# Editing a minibinder against a Natronoarchaeum DUF7344 protein

The target is a DUF7344 domain-containing protein from Natronoarchaeum.

Target sequence: MTDIRSTGGVPESADESATDSEQQRDLLARLQDAEPTDAGIDELFGALASPRRRHVAAYVDERGDATLDDLAEHVAECESPDRPSSNSVKLALHHADIPRLVDADLLAYGDDNHRVERGDRLAAVASPE

Starting binder: SGLMEKLYKLLEIAEENDDEEATMEIKNAIEFAENGKMSEKQIEKFIKKKKKDMKPYYKDLLQ

Co-folded model of the target and the binder:
């Protein structure tokens, strides 16, 4: 174990960050091959500059859709040890993060039911179901 | 090209100042640019926007 990679491969609780990082890199690679959308490519880079927004985008890319509650729970878990309350994350997602991702065409958001789906950029690169 | 030099300079500034969001944003742009997924005009627009965003912190370095 200690000599395999010298990665510090301590089976310490590297949380889901390592798996999320692989999902985020895979997503970014697929987005490179996508056709342009109405949103400019610079909007994409800004939208994915935040760790929170990358967690959200990767979650929806994999699942296809999610409720705001699901996303808030996932984000709160990923942001250990700061662990903001799920409710405070939910408010920030609703008012700031999801709109930013919608503007970049990564998500579509139903205000009336608080349901998030893949936007045009994610739909263009979605894995087959 | 000169545009890629500007991108790497912006990256260096962001990294040296521990600006994690700017660092990630610029790294993503560099990856797309290096893979031929951005036109020169798109790269110029990104650089201009990023310099404007970073100016409050690094004004003397971004002149």
């Amino acid at each position: 174990m200690t000599d395999i990679r010298s990665t510090g491969g301590v089976p310490e609780s590297a949380d889901e960050s390592a798996t999320d990082s692989e999902q985020q890199r895979d997503l970014l690679a697929r987005l490179q091959d996508a056709e342009p959308t109405d949103a400019g490519i610079d909007e994409l880079f800004g939208a994915l500059a935040s760790p929170r927004r990358r967690h959200v985008a990767a979650y929806v890319d994999e699942r296809g859709d999610a409720t705001l509650d699901d996303l808030a729970e996932h984000v709160a878990e990923c942001e250990s040890p700061d662990r903001p309350s799920s409710n405070s994350v939910k408010l920030a997602l609703h008012h700031a993060d999801i709109p930013r991702l919608v503007d970049a065409d990564l998500l579509a958001y139903g205000d009336d039911n608080h349901r998030v789906e893949r936007g045009d950029r994610l739909a263009a690169v979605a894995s087959p179901e | 090209s000169g545009l890629m030099e500007k991108l790497y300079k912006l990256l260096e500034i962001a990294e040296e100042n521990d600006d994690e969001e700017a660092t990630m944003e610029i790294k993503n742009a560099i990856e797309f640019a290096e893979n031929g997924k951005m036109s020169e005009k798109q790269i110029e627009k990104f650089i201009k926007k990023k310099k404007k965003d970073m100016k409050p912190y690094y004004k003397d370095l971004l002149q």

All structures and binding changes here are computed predictions, not measurements.

Round 1. E25V and K37R changed the binder's Glu25, which lay against target Phe45 and Gly46, and Lys37, which touched target Gln32 and formed a salt bridge with Asp33. The pair made the binder less sticky in the prediction. No reliable pose emerged. Arginine keeps lysine's charge, so the short, branched valine seemed the likelier culprit.

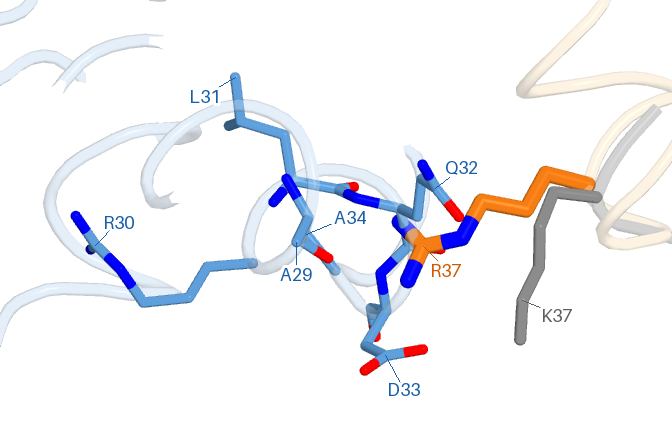
K37R overlaid on the earlier pose near target Gln32 and Asp33, with the old side chain gray, the new one orange and target residues blue. Here and below, any dashes link polar atoms that lie close in one sampled model; the text goes by what most predictions agree on, which may be fewer bonds.

Round 2. Q42E and K59G replaced Gln42, which grazed target Ile41, and Lys59, which had no lasting contact. Together they were predicted to enhance affinity greatly, and both were kept. Glu42 settled against Ile41, while Gly59 stayed clear. That small contact change hardly explains so large a gain.

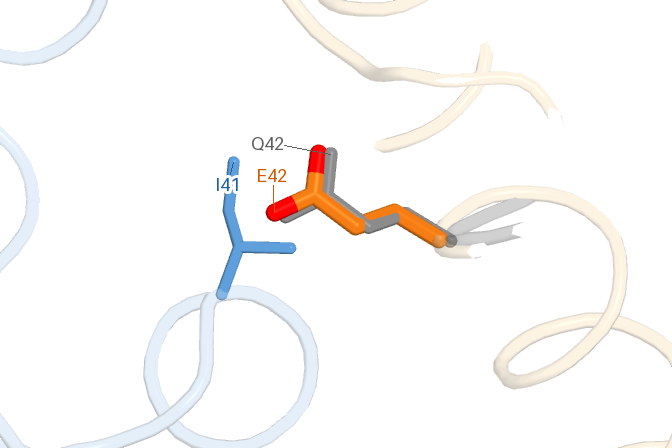
Q42E beside target Ile41.

Round 3. E25R and E31K reversed two charges. Glu25 rested on target Phe45 and Gly46, while Glu31 formed a salt bridge with target Arg25 and a hydrogen bond with Gln32. The short version: likely much worse binding. The binder could not be placed with confidence. Lysine facing Arg25 would turn attraction into repulsion, though either edit could have been responsible.

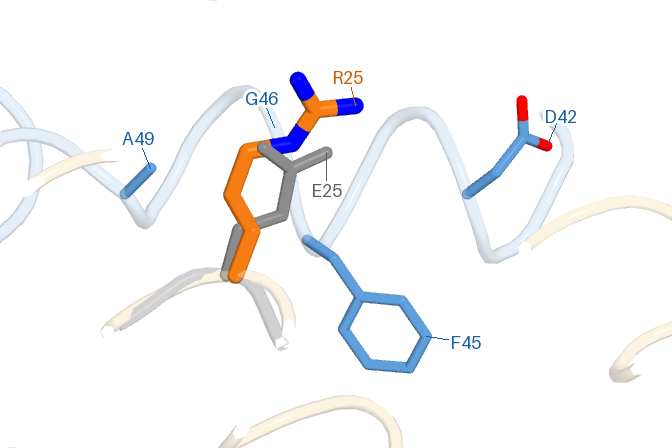
E25R overlaid on the earlier pose near target Phe45 and Gly46.

Round 4. E25V returned, this time with F32W. Besides Glu25's contact with target Phe45 and Gly46, this involved Phe32, nestled among target Leu28, Leu31, Gln32, Ile41, Leu44 and Phe45. The edits sharply reduced predicted affinity, leaving no trustworthy pose. Sharing E25V with round 1 cast suspicion on valine, without clearing tryptophan.

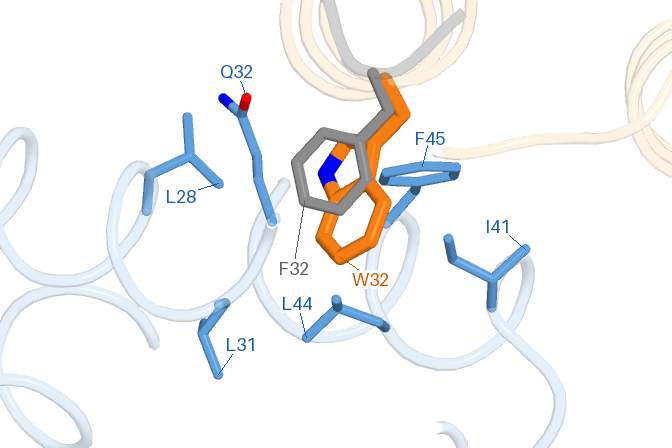
F32W overlaid on the earlier pose near target Leu31, Leu44 and Phe45.

Round 5. M24F and N28M altered Met24, which touched target Ala49 and Arg54, and Asn28, which touched target Leu28 and Phe45. The outcome was a predicted gain in binding, and both edits were carried forward. Phe24 reached Leu28 and retained Arg54, while Met28 added Leu48 to the asparagine's contacts. An aromatic ring and a flexible nonpolar chain probably suited this greasy surface better.

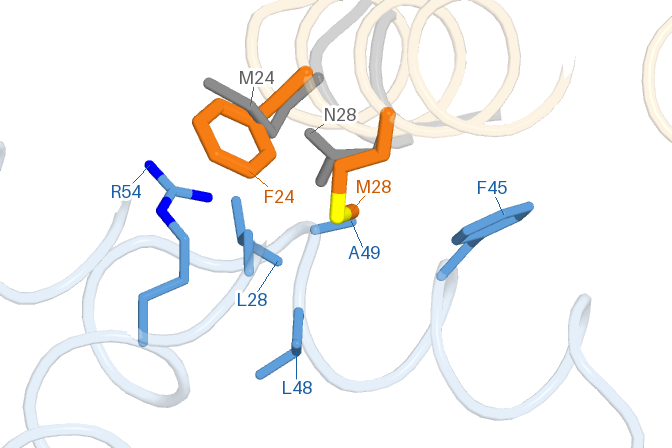
M24F and N28M among target Leu28, Phe45, Leu48, Ala49 and Arg54.

Round 6. F32W was now paired with M38I. Phe32 contacted target Leu31, Gln32, Ile41, Leu44 and Phe45, and Met38 touched the same Ile41 and Phe45. The change increased modelled affinity, giving a new best design so far. Trp32 traded Ile41 for Glu35, Ile38 held only Ile41, and Phe24 picked up Leu48 and Ala49. The larger ring and smaller neighbour may have fitted well together. Tryptophan was evidently acceptable here, pointing further toward E25V in round 4.

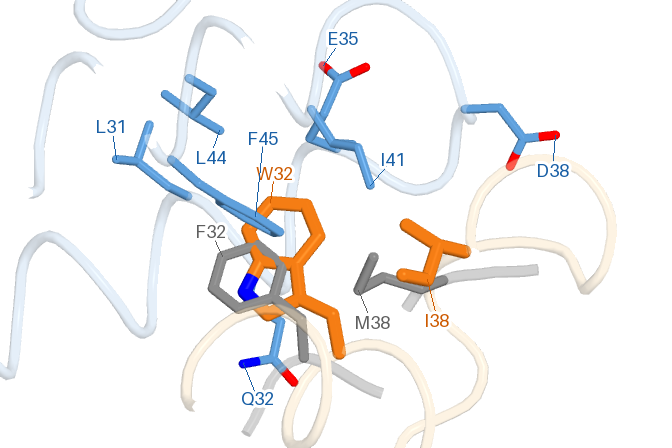
F32W and M38I near target Leu31, Glu35, Ile41 and Phe45.

Round 7. E21R and E31D replaced Glu21, which touched target Ala49, and Glu31, by now only brushing target Gln32. The binder came out far less sticky in the prediction, with no dependable pose. Arg21 may have been repelled by the target's nearby Arg53, although the shorter Asp31 could also have contributed.

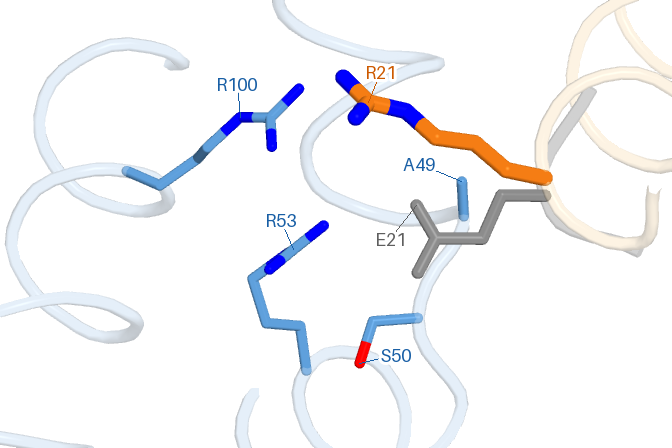
E21R overlaid on the earlier pose near target Ala49, Ser50, Arg53 and Arg100.

Round 8. D18G and T23V changed a loop residue and a residue in the binder's second helix, neither in regular contact with the target. Compared with the best design so far, they were predicted to leave affinity about the same. The replacements also stayed off the target, which probably explains it. Neither was kept.

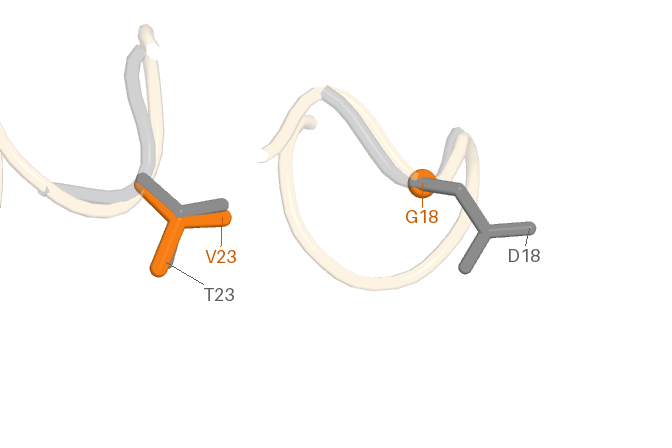
D18G and T23V, with the old binder overlaid on the new pose and no target residue close enough to draw.

Round 9. E34K and K52R replaced Glu34 and Lys52, both lacking stable target contacts. The short version: likely no real change, and the edits were dropped. Neither new side chain engaged the target. The binder's Asn35 lost its hydrogen bond to target Gln32, suggesting that this bond was dispensable.

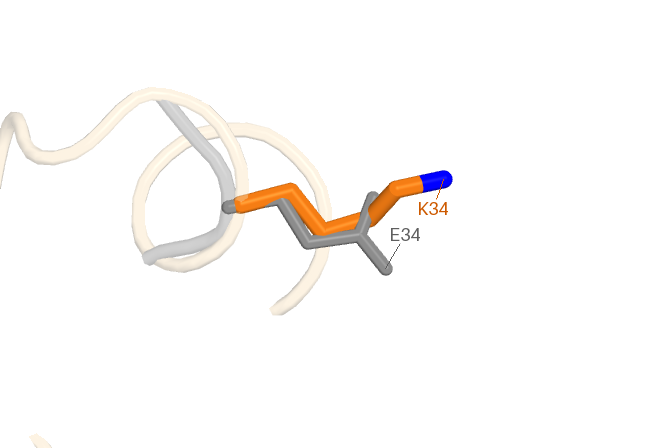
E34K, with no target residue close enough to draw.

Round 10. A29L enlarged Ala29, which sat against target Phe45, and S39T changed a loop serine with no persistent contact. Incorporating them lowered predicted affinity. Leu29 still touched only Phe45, and Thr39 found no partner. The contacts offered no clear explanation, though leucine may have crowded a spot sized for alanine.

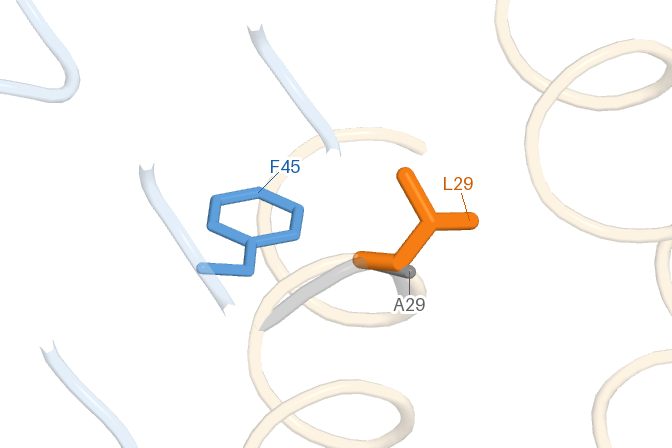
A29L beside target Phe45.

Round 11. F24S and K49R changed Phe24, which spanned target Leu28, Leu48, Ala49 and Arg54, and Lys49, which leaned on target Asp42. The outcome was a large loss of predicted binding. Ser24 retained only Ala49. New salt bridges, from Arg49 to target Asp42 and from Glu21 to target Arg53, apparently could not make up for the missing ring.

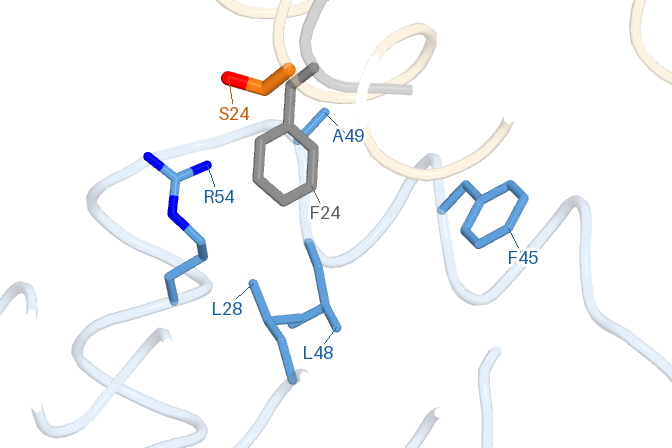
F24S near target Leu28, Leu48, Ala49 and Arg54.

Round 12. F24Q and N35L replaced that same ring and Asn35, which hydrogen-bonded to target Gln32. The change greatly decreased computed affinity. The pose moved, Gln24 kept only Ala49, Leu35 merely skimmed Gln32, and Ile38 left target Ile41. Since round 9 had tolerated losing the hydrogen bond, polar glutamine on a largely nonpolar patch was the stronger suspect.

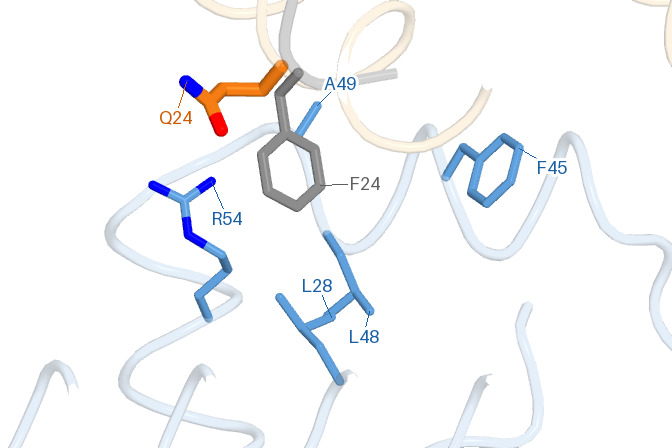
F24Q near target Leu28, Leu48, Ala49 and Arg54.

Round 13. E25K and W32F changed Glu25, lying along target Phe45, Gly46 and Ala49, and Trp32, touching target Leu31, Gln32, Glu35, Leu44 and Phe45. The modelled binder became much less sticky. In a shifted pose, Lys25 formed a salt bridge with target Asp42 but approached the positive Arg100, while Phe32 held only Gln32 and Phe45. Both repulsion and lost packing may have mattered.

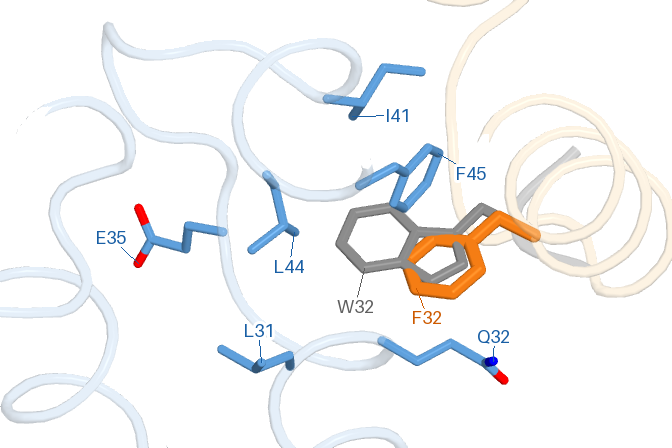
W32F among target Leu31, Gln32, Glu35, Leu44 and Phe45.

Round 14. F24L and E42Q replaced Phe24, on its patch around target Leu28 and Leu48, and Glu42, now against the like-charged target Asp38. They were predicted to reduce affinity steeply. The binder shifted, leaving Leu24 on target Gly9 and Ala49, and Gln42 just grazing Pro36 and Ile41. Leucine may have lacked the ring's reach, but undoing part of round 2 could also have hurt.

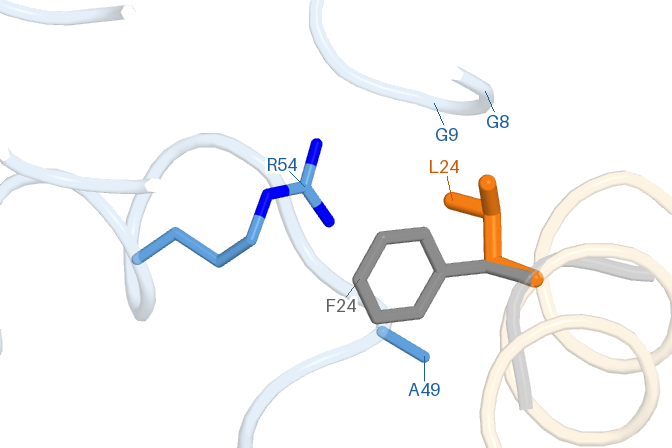
F24L near target Gly9, Ala49 and Arg54, with the old binder overlaid on the new pose.

Round 15. F24M restored methionine in place of the ring touching target Leu28, Leu48, Ala49 and Arg54, while S39K changed the noncontacting Ser39. The short version: likely worse binding. Met24 kept Ala49 and Arg54 but lost both leucines, and Lys39 made no regular contact. Methionine's length probably made it a partial substitute for phenylalanine.

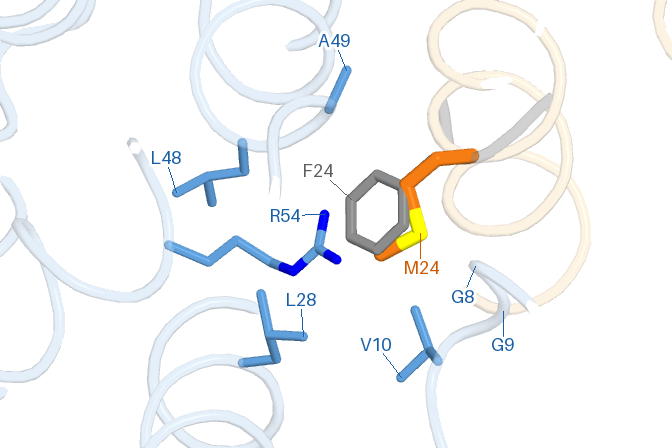
F24M near target Leu28, Leu48, Ala49 and Arg54, with the old binder overlaid on the new pose.

Round 16. W32V and K37L replaced Trp32, spread across target Leu31, Gln32, Glu35, Leu44 and Phe45, and Lys37, resting on Gln32. Incorporating them cut predicted affinity heavily. Val32 reached only Gln32 and Phe45, Leu37 hardly met Gln32, and the binder's Phe46 lost target Phe45. Valine was probably too small to cover this surface.

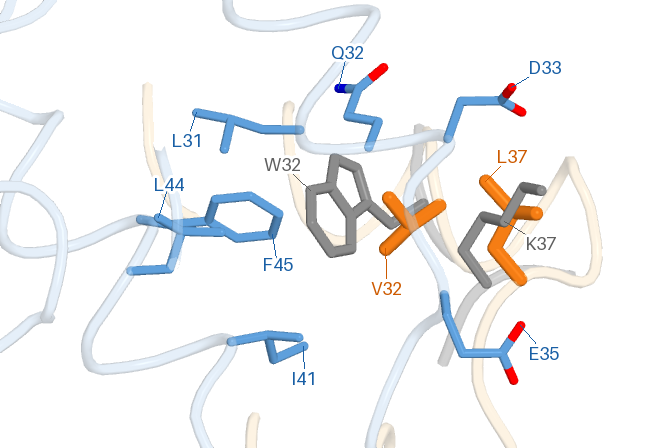
W32V and K37L near target Leu31, Gln32, Leu44 and Phe45.

Round 17. E25R and K37M changed Glu25, on target Phe45, Gly46 and Ala49, and Lys37, on target Gln32. The outcome was a major predicted loss of binding, without a credible pose. Every replacement of Glu25 had now fared poorly, though always alongside another edit. Its length and negative charge may both have suited a site near target Arg100.

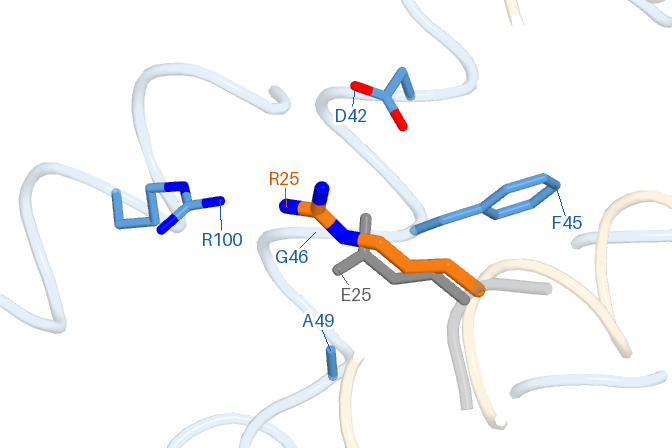
E25R near target Asp42, Phe45, Gly46, Ala49 and Arg100.

Round 18. E21A and I38F replaced Glu21, touching target Ala49, and Ile38, touching target Ile41. The change decreased modelled affinity. Ala21 barely reached Ala49, while Phe38 kept Ile41 and added Phe45. The extra contact may have been outweighed by crowding or by losing a negative charge near target Arg53.

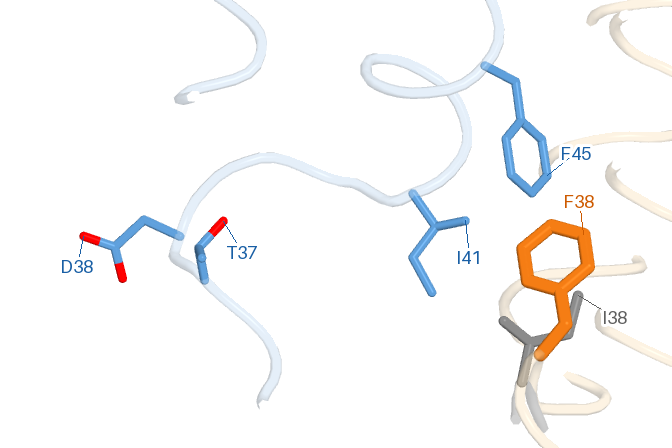
I38F near target Thr37, Asp38, Ile41 and Phe45.

The best design overall came from round 6 and carried M24F, N28M, F32W, M38I, Q42E and K59G. It had a confidently modelled interface and was predicted to bind far better than the start.

Final binder: SGLMEKLYKLLEIAEENDDEEATFEIKMAIEWAENGKISEKEIEKFIKKKKKDMKPYYGDLLQ

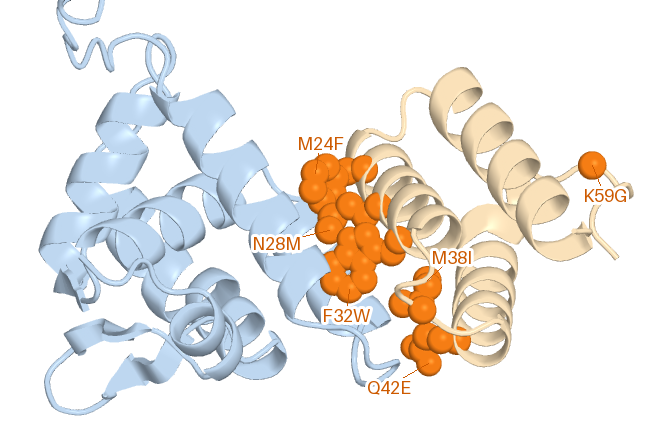
The final complex, with the target pale blue, the binder pale orange and changed side chains as orange spheres.

For this target, the predictions favor covering the helical, nonpolar surface around its Leu28, Leu31, Ile41, Leu44, Phe45 and Leu48. The binder's second helix did most of that work, with aromatic Phe24 and Trp32, flexible Met28 and small Ala29, supported by Ile38 in the following loop. They also favor keeping glutamate at binder positions 21 and 25, near target arginines. Glu42 belonged to a strongly favorable pair of edits, although its closeness to target Asp38 leaves its role uncertain.

The predictions argue against smaller or polar residues at binder position 24, shrinking 32, enlarging 29, positive charge at 21 or 25, and valine at 25. New salt bridges did not rescue variants that lost aromatic packing. Because edits always came in pairs, these preferences remain inferences, best supported at positions 24, 25 and 32, where several variants agreed.